# Substitutions in a nanobody against a Synechococcales acetyltransferase

The site on this Synechococcales acetyltransferase posed a problem of mixed chemistry. Its helices placed leucines, isoleucines and a tyrosine among glutamates and arginines, so a binder had to cover greasy surface without stranding charges that would otherwise be in water.

Target sequence: MTEQTSQAPSIEELIETITELTAYRERLFDDVVGLGKKLRLSQKKIDATIKEHPELTRIDEILTQLKLQRDTQESQA

Starting nanobody: QVQLVESGGGSVQAGGSLRLSCAASGNISDFGLMGWFRQAPGKEREGVAALRPRDGSTYYADSVKGRFTVSLDNAKNTVYLQMNSLKPEDTALYYCAALDFGGIGLGLRPLLYSYWGQGTQVTVSA

A model of the two together, with the target as the first chain:
């Protein structure tokens, strides 16, 4: 007897979420760079700010996991 | 560790109202977003409403705009969902959730949320 799990995300929801989160990440990244330039921070300081940015770091962790899940589900389709 | 506990579910007739509450163990103002989600039997979990604690911004699913209002009481560390003009299709298990970052347009995407309550049942009879 095959049981269907009702909690597995659809591939459509995965792809849409990755797309929207990626677009949000790009906007946030550009905002961080733009603020650094407006404040006349050195490029070294701007790069450090990006590398240590808690929200960008958290978003990158989430994107990595969502992309792995998408790739897994697509390989099983 | 964040715990979320929903309450206020129940049975009502169509046209009625309910207010759901979501109490949090951590400081709600520290979250990027708070969201309400629902899941009817045999359907995917869907976003209903989201609120950004920092500035009070809100975002709603089209199916509930004008009928549902999400709000925050910082003093009680509680998020509410006021549900008016309820319809049978609003019948579902309702969940509160929290997200670590604050893009309000992302607020209805369930896969982004890290912390979830156990859910409270809302049943709307014709």
């Amino acid at each position: 007897m095959t049981e269907q799990t009702s909690q597995a995300p659809s591939i459509e929801e995965l792809i849409e979420t990755i797309t929207e989160l990626t677009a949000y990440r790009e906007r946030l990244f550009d905002d961080v760079v733009g603020l650094g330039k407006k404040l006349r921070l050195s490029q070294k300081k701007i790069d450090a700010t990006i590398k240590e940015h808690p929200e960008l770091t958290r978003i990158d962790e989430i994107l990595t996991q969502l992309k792995l899940q998408r790739d897994t589900q697509e390989s099983q389709a | 560790q964040v715990q979320l506990v929903e309450s206020g579910g129940g049975s009502v007739q169509a046209g009625g109202s309910l207010r759901l509450s979501c109490a949090a163990s951590g400081n709600i103002s520290d979250f990027g977003l708070m969201g309400w989600f629902r899941q009817a039997p045999g359907k995917e979990r869907e976003g209903v409403a989201a609120l950004r604690p920092r500035d009070g911004s809100t975002y709603y699913a089209d199916s509930v705009k004008g009928r549902f209002t999400v709000s925050l009481d910082n003093a009680k560390n509680t998020v509410y969902l006021q549900m008016n003009s309820l319809k049978p299709e609003d019948t579902a298990l309702y969940y509160c959730a929290a997200l670590d970052f604050g893009g309000i347009g992302l607020g209805l995407r369930p896969l982004l949320y890290s912390y979830w309550g156990q859910g409270t049942q809302v049943t709307v009879s014709a």

Residues are numbered sequentially along each chain, not by an antibody scheme. All structures and effects here came from computational prediction of the interface, not from measurement.

The starting binder worked mainly through CDR3, where every substitution lay unless noted. Its F101, L106, L111 and L112 lay against the helices, its R109 paired with target E13, E16 and E20, and its D100 and S114 met target R58. Each mutant was compared with the parent sequence, meaning the best design up to that point.

## L106H and R109W

With L106H and R109W, predicted binding went down sharply. The mutant could not be placed reliably on the target. Binder L106 had covered target E20, L21 and Y24, and R109 had matched the glutamate cluster. Histidine is more polar than leucine and tryptophan is uncharged, so either could have been responsible.

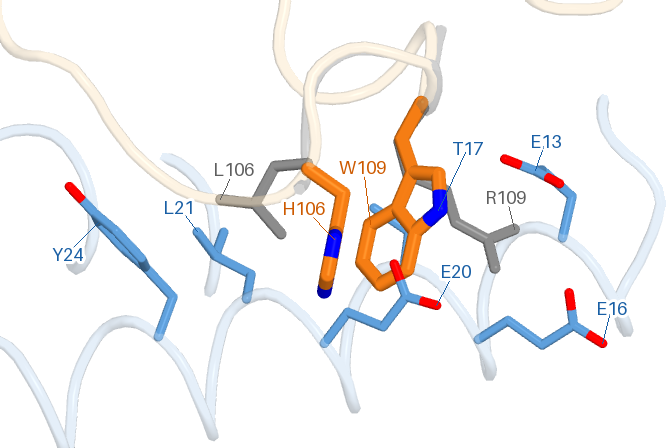
R109W and L106H overlaid on the parent pose near target E13, E16, E20 and Y24, with old side chains gray, new ones orange and target residues blue. The close-ups each come from a single predicted structure, whose polar contacts are dashed; some don't hold up in repeat predictions, and the text doesn't count them.

## D100L, R109Y and S114R

As for D100L, R109Y and S114R, the binder ended up binding far worse in the model, with no dependable pose. The substitutions removed the salt bridges to target R58 and the glutamates, and replaced the serine that had hydrogen-bonded to R58 with a potentially repulsive arginine.

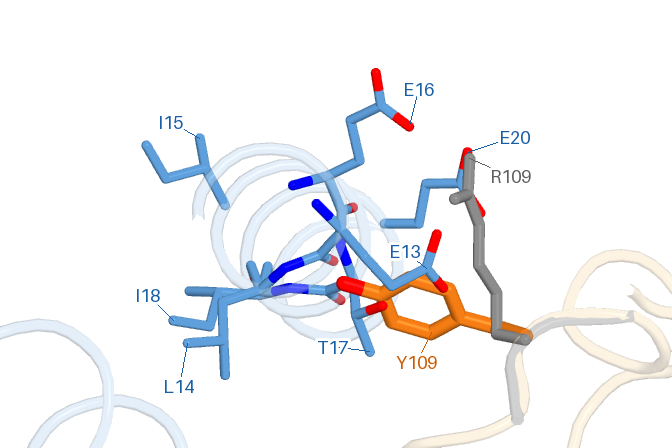
R109Y overlaid on the parent pose near target E13, E16, T17 and E20.

## F101W and S114E

The mutant with F101W and S114E was predicted to be a tighter binder than the parent sequence. Binder W101 kept phenylalanine's contacts with target L21, E55, R58, I59 and I62 and also reached Y24. Binder E114 turned a hydrogen bond with target R58 into a salt bridge. The broader ring and the complementary charge both plausibly helped, and both were carried forward.

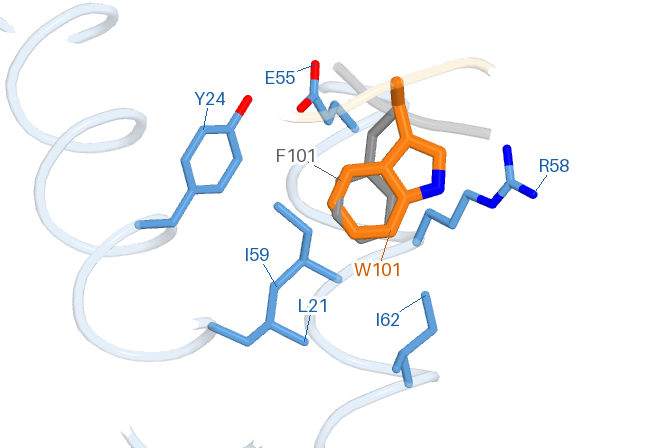
F101W among target L21, Y24, E55, R58, I59 and I62.

## G32P, G103V and P110Y

In this model, G32P, G103V and P110Y appeared to leave the binder better at binding. Binder V103 rested against target Y24, which glycine had only grazed, offering a nonpolar surface to the ring. Binder Y110 lay on target E13 as proline had, and P32, in CDR1, made no lasting contact. Valine was the easiest to rationalize but was not tested alone. All three entered the parent sequence.

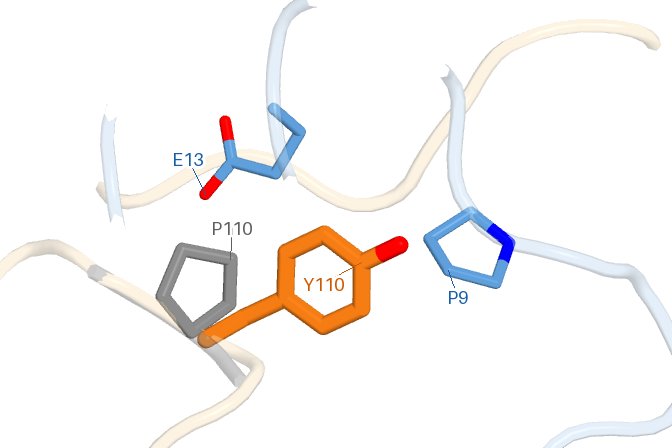
P110Y beside target P9 and E13.

## L106M and L112H

Expected binding fell steeply with L106M and L112H, and no trustworthy pose emerged. The binder's leucines had covered target E20, L21 and Y24 from position 106, and T17 from 112. Methionine is still nonpolar, so its different shape or the polarity of histidine may have disturbed the fit.

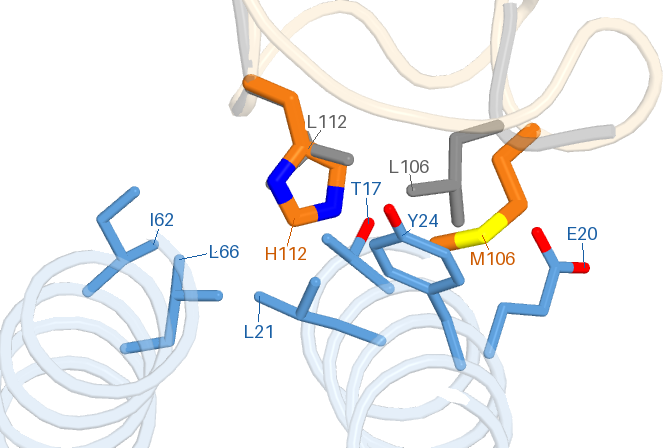
L106M and L112H overlaid on the parent pose near target T17, E20, L21 and Y24.

## V103Y and Y113E

As for V103Y and Y113E, modelled binding ended up much weaker, with the binder's placement uncertain. Binder V103 had sat on target Y24, whereas Y113 had no regular target contact. The substitution at 113 might have unsettled the loop itself, but the contacts did not reveal the cause.

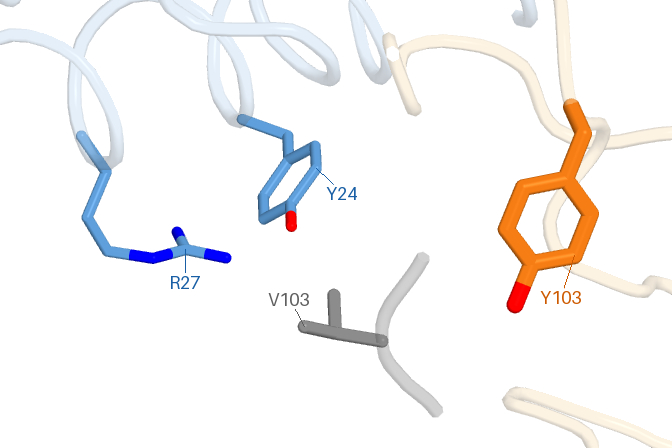
V103Y overlaid on the parent pose near target Y24 and R27.

## V103W and E114V

V103W with E114V gave a looser predicted binder than the parent sequence. Binder W103 kept target Y24 and reached R27, so a large ring could be accommodated there. Binder V114, however, lost the salt bridge to target R58 and a contact with M1. That loss probably outweighed any added packing.

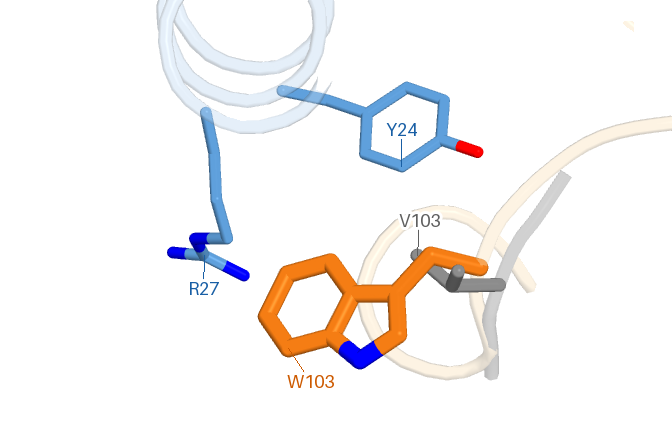
V103W against target Y24 and R27.

## G102N and Y115W

G102N and Y115W appeared to leave the modelled binder worse at binding. Binder G102 had brushed target Y24 and E55, while N102 hydrogen-bonded to Y24 through its backbone. Neither aromatic at binder position 115 engaged the target steadily. The contacts did not explain the decline, though replacing glycine may have strained the loop.

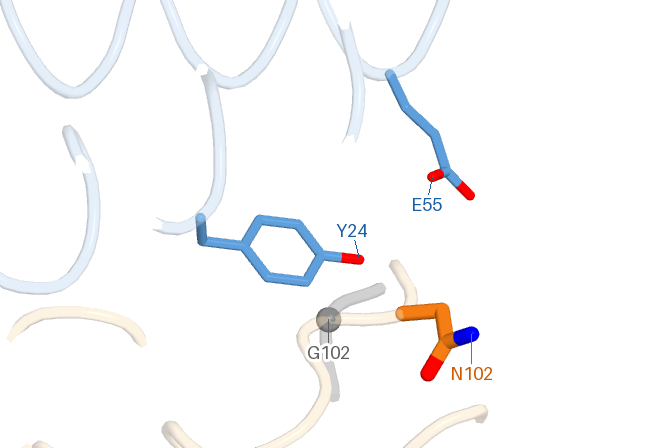
G102N near target Y24 and E55.

## G102L and R109N

With G102L and R109N, computed binding dropped heavily. Binder N109 hydrogen-bonded to target T17 but gave up arginine's salt bridges to E13, E16 and E20, a likely cost of a short, neutral side chain. Binder L102 made a backbone hydrogen bond to target Y24, while W101 lost target L21 and L111 lost target L14.

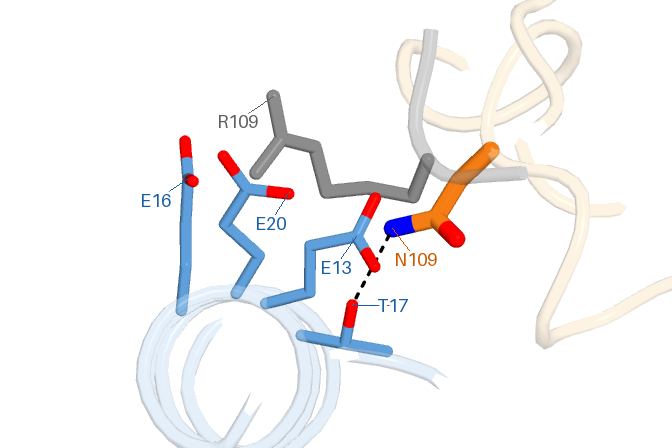
R109N facing target E13, E16, T17 and E20.

## R109H and Y113S

As for R109H and Y113S, the binder was predicted to bind far worse and found no convincing pose. Histidine is shorter than arginine and mostly neutral, a poor match for the target's glutamates. Losing the binder's Y113 may also have mattered, despite its lack of steady target contact.

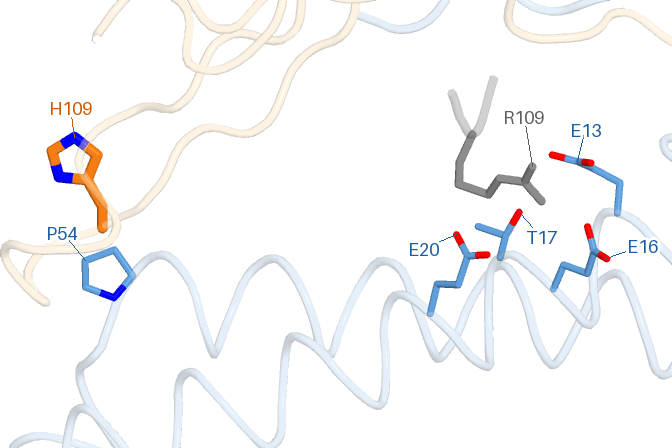
R109H overlaid on the parent pose near target E13, E16, T17 and E20.

## W101Y, G102A and L106Q

The mutant carrying W101Y, G102A and L106Q was a looser binder than the parent sequence in the prediction. Binder Y101 held target R58 and I62 but lost L21, Y24 and I59, and polar Q106 gave up the leucine's contacts. Binder A102 made a backbone hydrogen bond to target Y24, but the pose shifted and the salt bridge from binder D100 to target R58 disappeared. Reduced nonpolar coverage was a plausible cause.

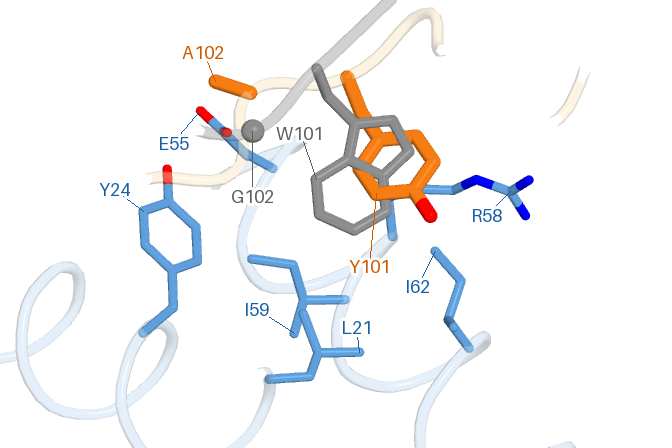
W101Y and G102A near target L21, Y24, E55, R58, I59 and I62.

## D100W and G105E

In this model, D100W and G105E appeared to improve binding. Binder W100 traded aspartate's salt bridge with target R58 for packing against P54, E55 and R58. An indole can cover proline and the aliphatic parts of charged side chains, and binder E114 still supplied R58 with a countercharge. Binder E105, like glycine, scarcely reached target E20, making tryptophan the likelier contributor. Both joined the parent sequence.

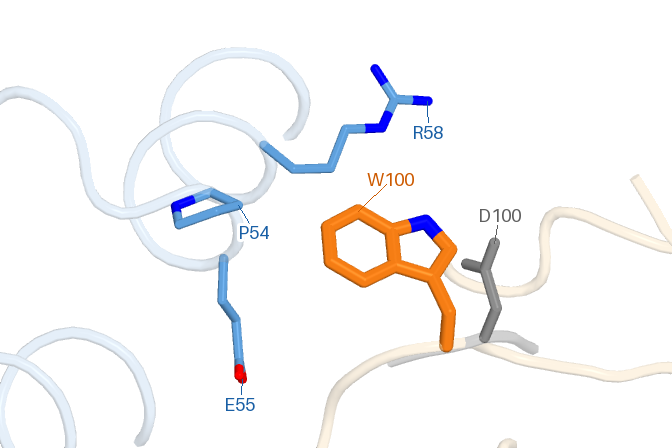
D100W against target P54, E55 and R58.

## G102E, E105Y and L111F

Predicted binding went far down with G102E, E105Y and L111F, and no reliable pose was found. Binder G102 had made a backbone hydrogen bond to target E55, which a glutamate might repel. Binder L111 had nestled among target P9, E13, L14, T17 and L66, where phenylalanine might crowd. Position 105 had offered little contact to lose.

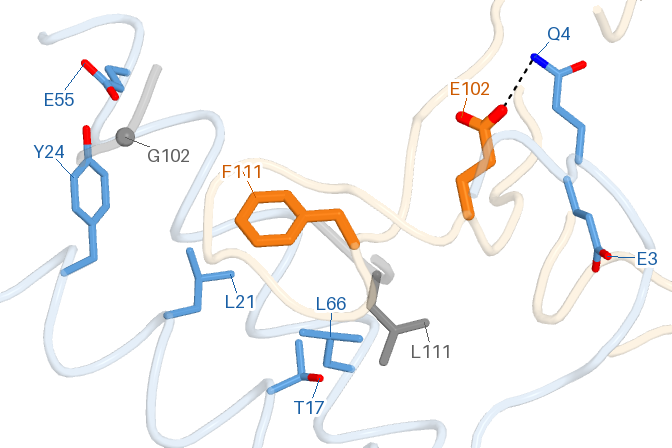
L111F and G102E overlaid on the parent pose near target T17, Y24, E55 and L66.

## G102L, Y110W and L111I

As for G102L, Y110W and L111I, the binder ended up with much poorer computed binding. Binder W110 added target A8 and P9, and I111 kept leucine's partners except E13. However, binder L102 lost the backbone hydrogen bond to target E55, and nearby W100 came away from P54, E55 and R58. This suggested that the side chain at 102 had displaced that stretch of loop.

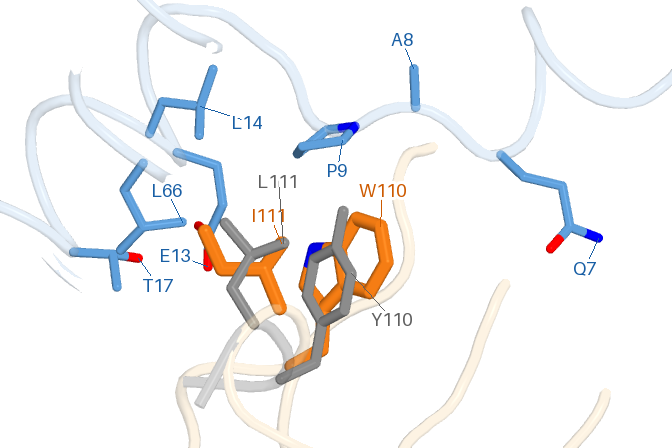
L111I and Y110W near target A8, P9, E13, L14, T17 and L66.

## L111Q and L112A

L111Q with L112A made a far looser predicted binder than the parent sequence, without a credible pose. Glutamine put a polar amide where leucine had met target P9, L14 and L66, and alanine shortened the side chain that had covered target T17. Both probably weakened nonpolar packing.

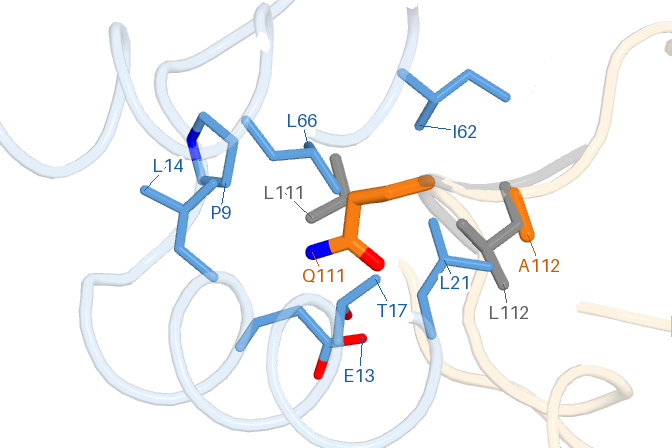
L111Q and L112A overlaid on the parent pose near target P9, L14, T17 and L66.

## L106N, Y110V and L111K

L106N, Y110V and L111K appeared to leave the binder far worse at binding in the model, its pose unresolved. Asparagine replaced the leucine on target E20 and Y24, and valine replaced the ring on E13. Lysine brought a charge to the patch around target L14 and L66, where burial would likely be costly.

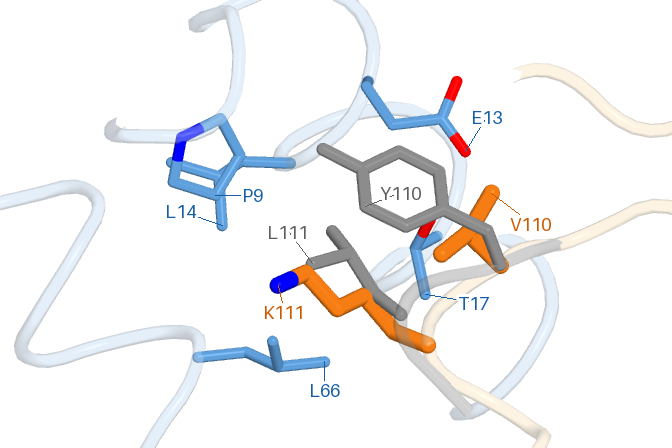
L111K and Y110V overlaid on the parent pose near target P9, E13, L14, T17 and L66.

## What the predictions favored

The best design carried G32P, D100W, F101W, G103V, G105E, P110Y and S114E. It was predicted to bind far better than the start, with a confidently modelled interface.

Final sequence: QVQLVESGGGSVQAGGSLRLSCAASGNISDFPLMGWFRQAPGKEREGVAALRPRDGSTYYADSVKGRFTVSLDNAKNTVYLQMNSLKPEDTALYYCAALWWGVIELGLRYLLYEYWGQGTQVTVSA

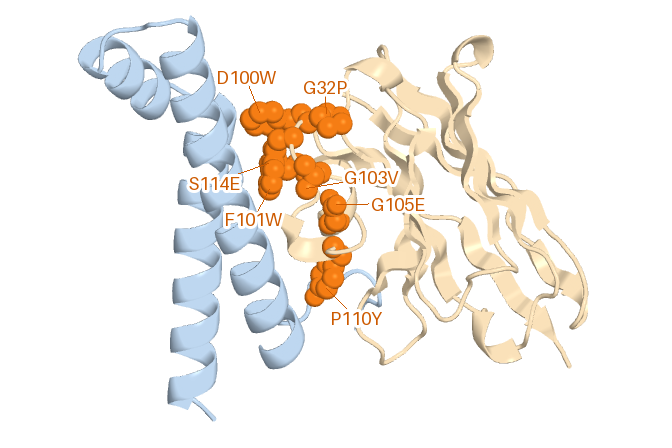
The final complex, with the target pale blue, the binder pale orange and side chains that differ from the start as orange spheres.

The predictions favored broad nonpolar coverage flanked by matched charges, although substitutions always came in groups and individual roles remained inferences. Tryptophans suited binder position 100, over target P54, E55 and R58, and position 101, over target L21, Y24, I59 and I62. Binder V103 and L106 covered target Y24, Y110 lay on E13, L111 fitted among P9, L14 and L66, and L112 covered T17. The preferred charges were arginine at binder 109 for the target's glutamates and glutamate at 114 for target R58. Framework E44 added hydrogen bonds to target S10.

Every mutant that replaced binder R109, G102, L106, L111 or L112 had weaker predicted binding, as did both that replaced Y113. The models therefore argued against removing the charge at 109, adding a side chain at 102, or making the leucine positions polar, and gave no support even to conservative swaps of those leucines.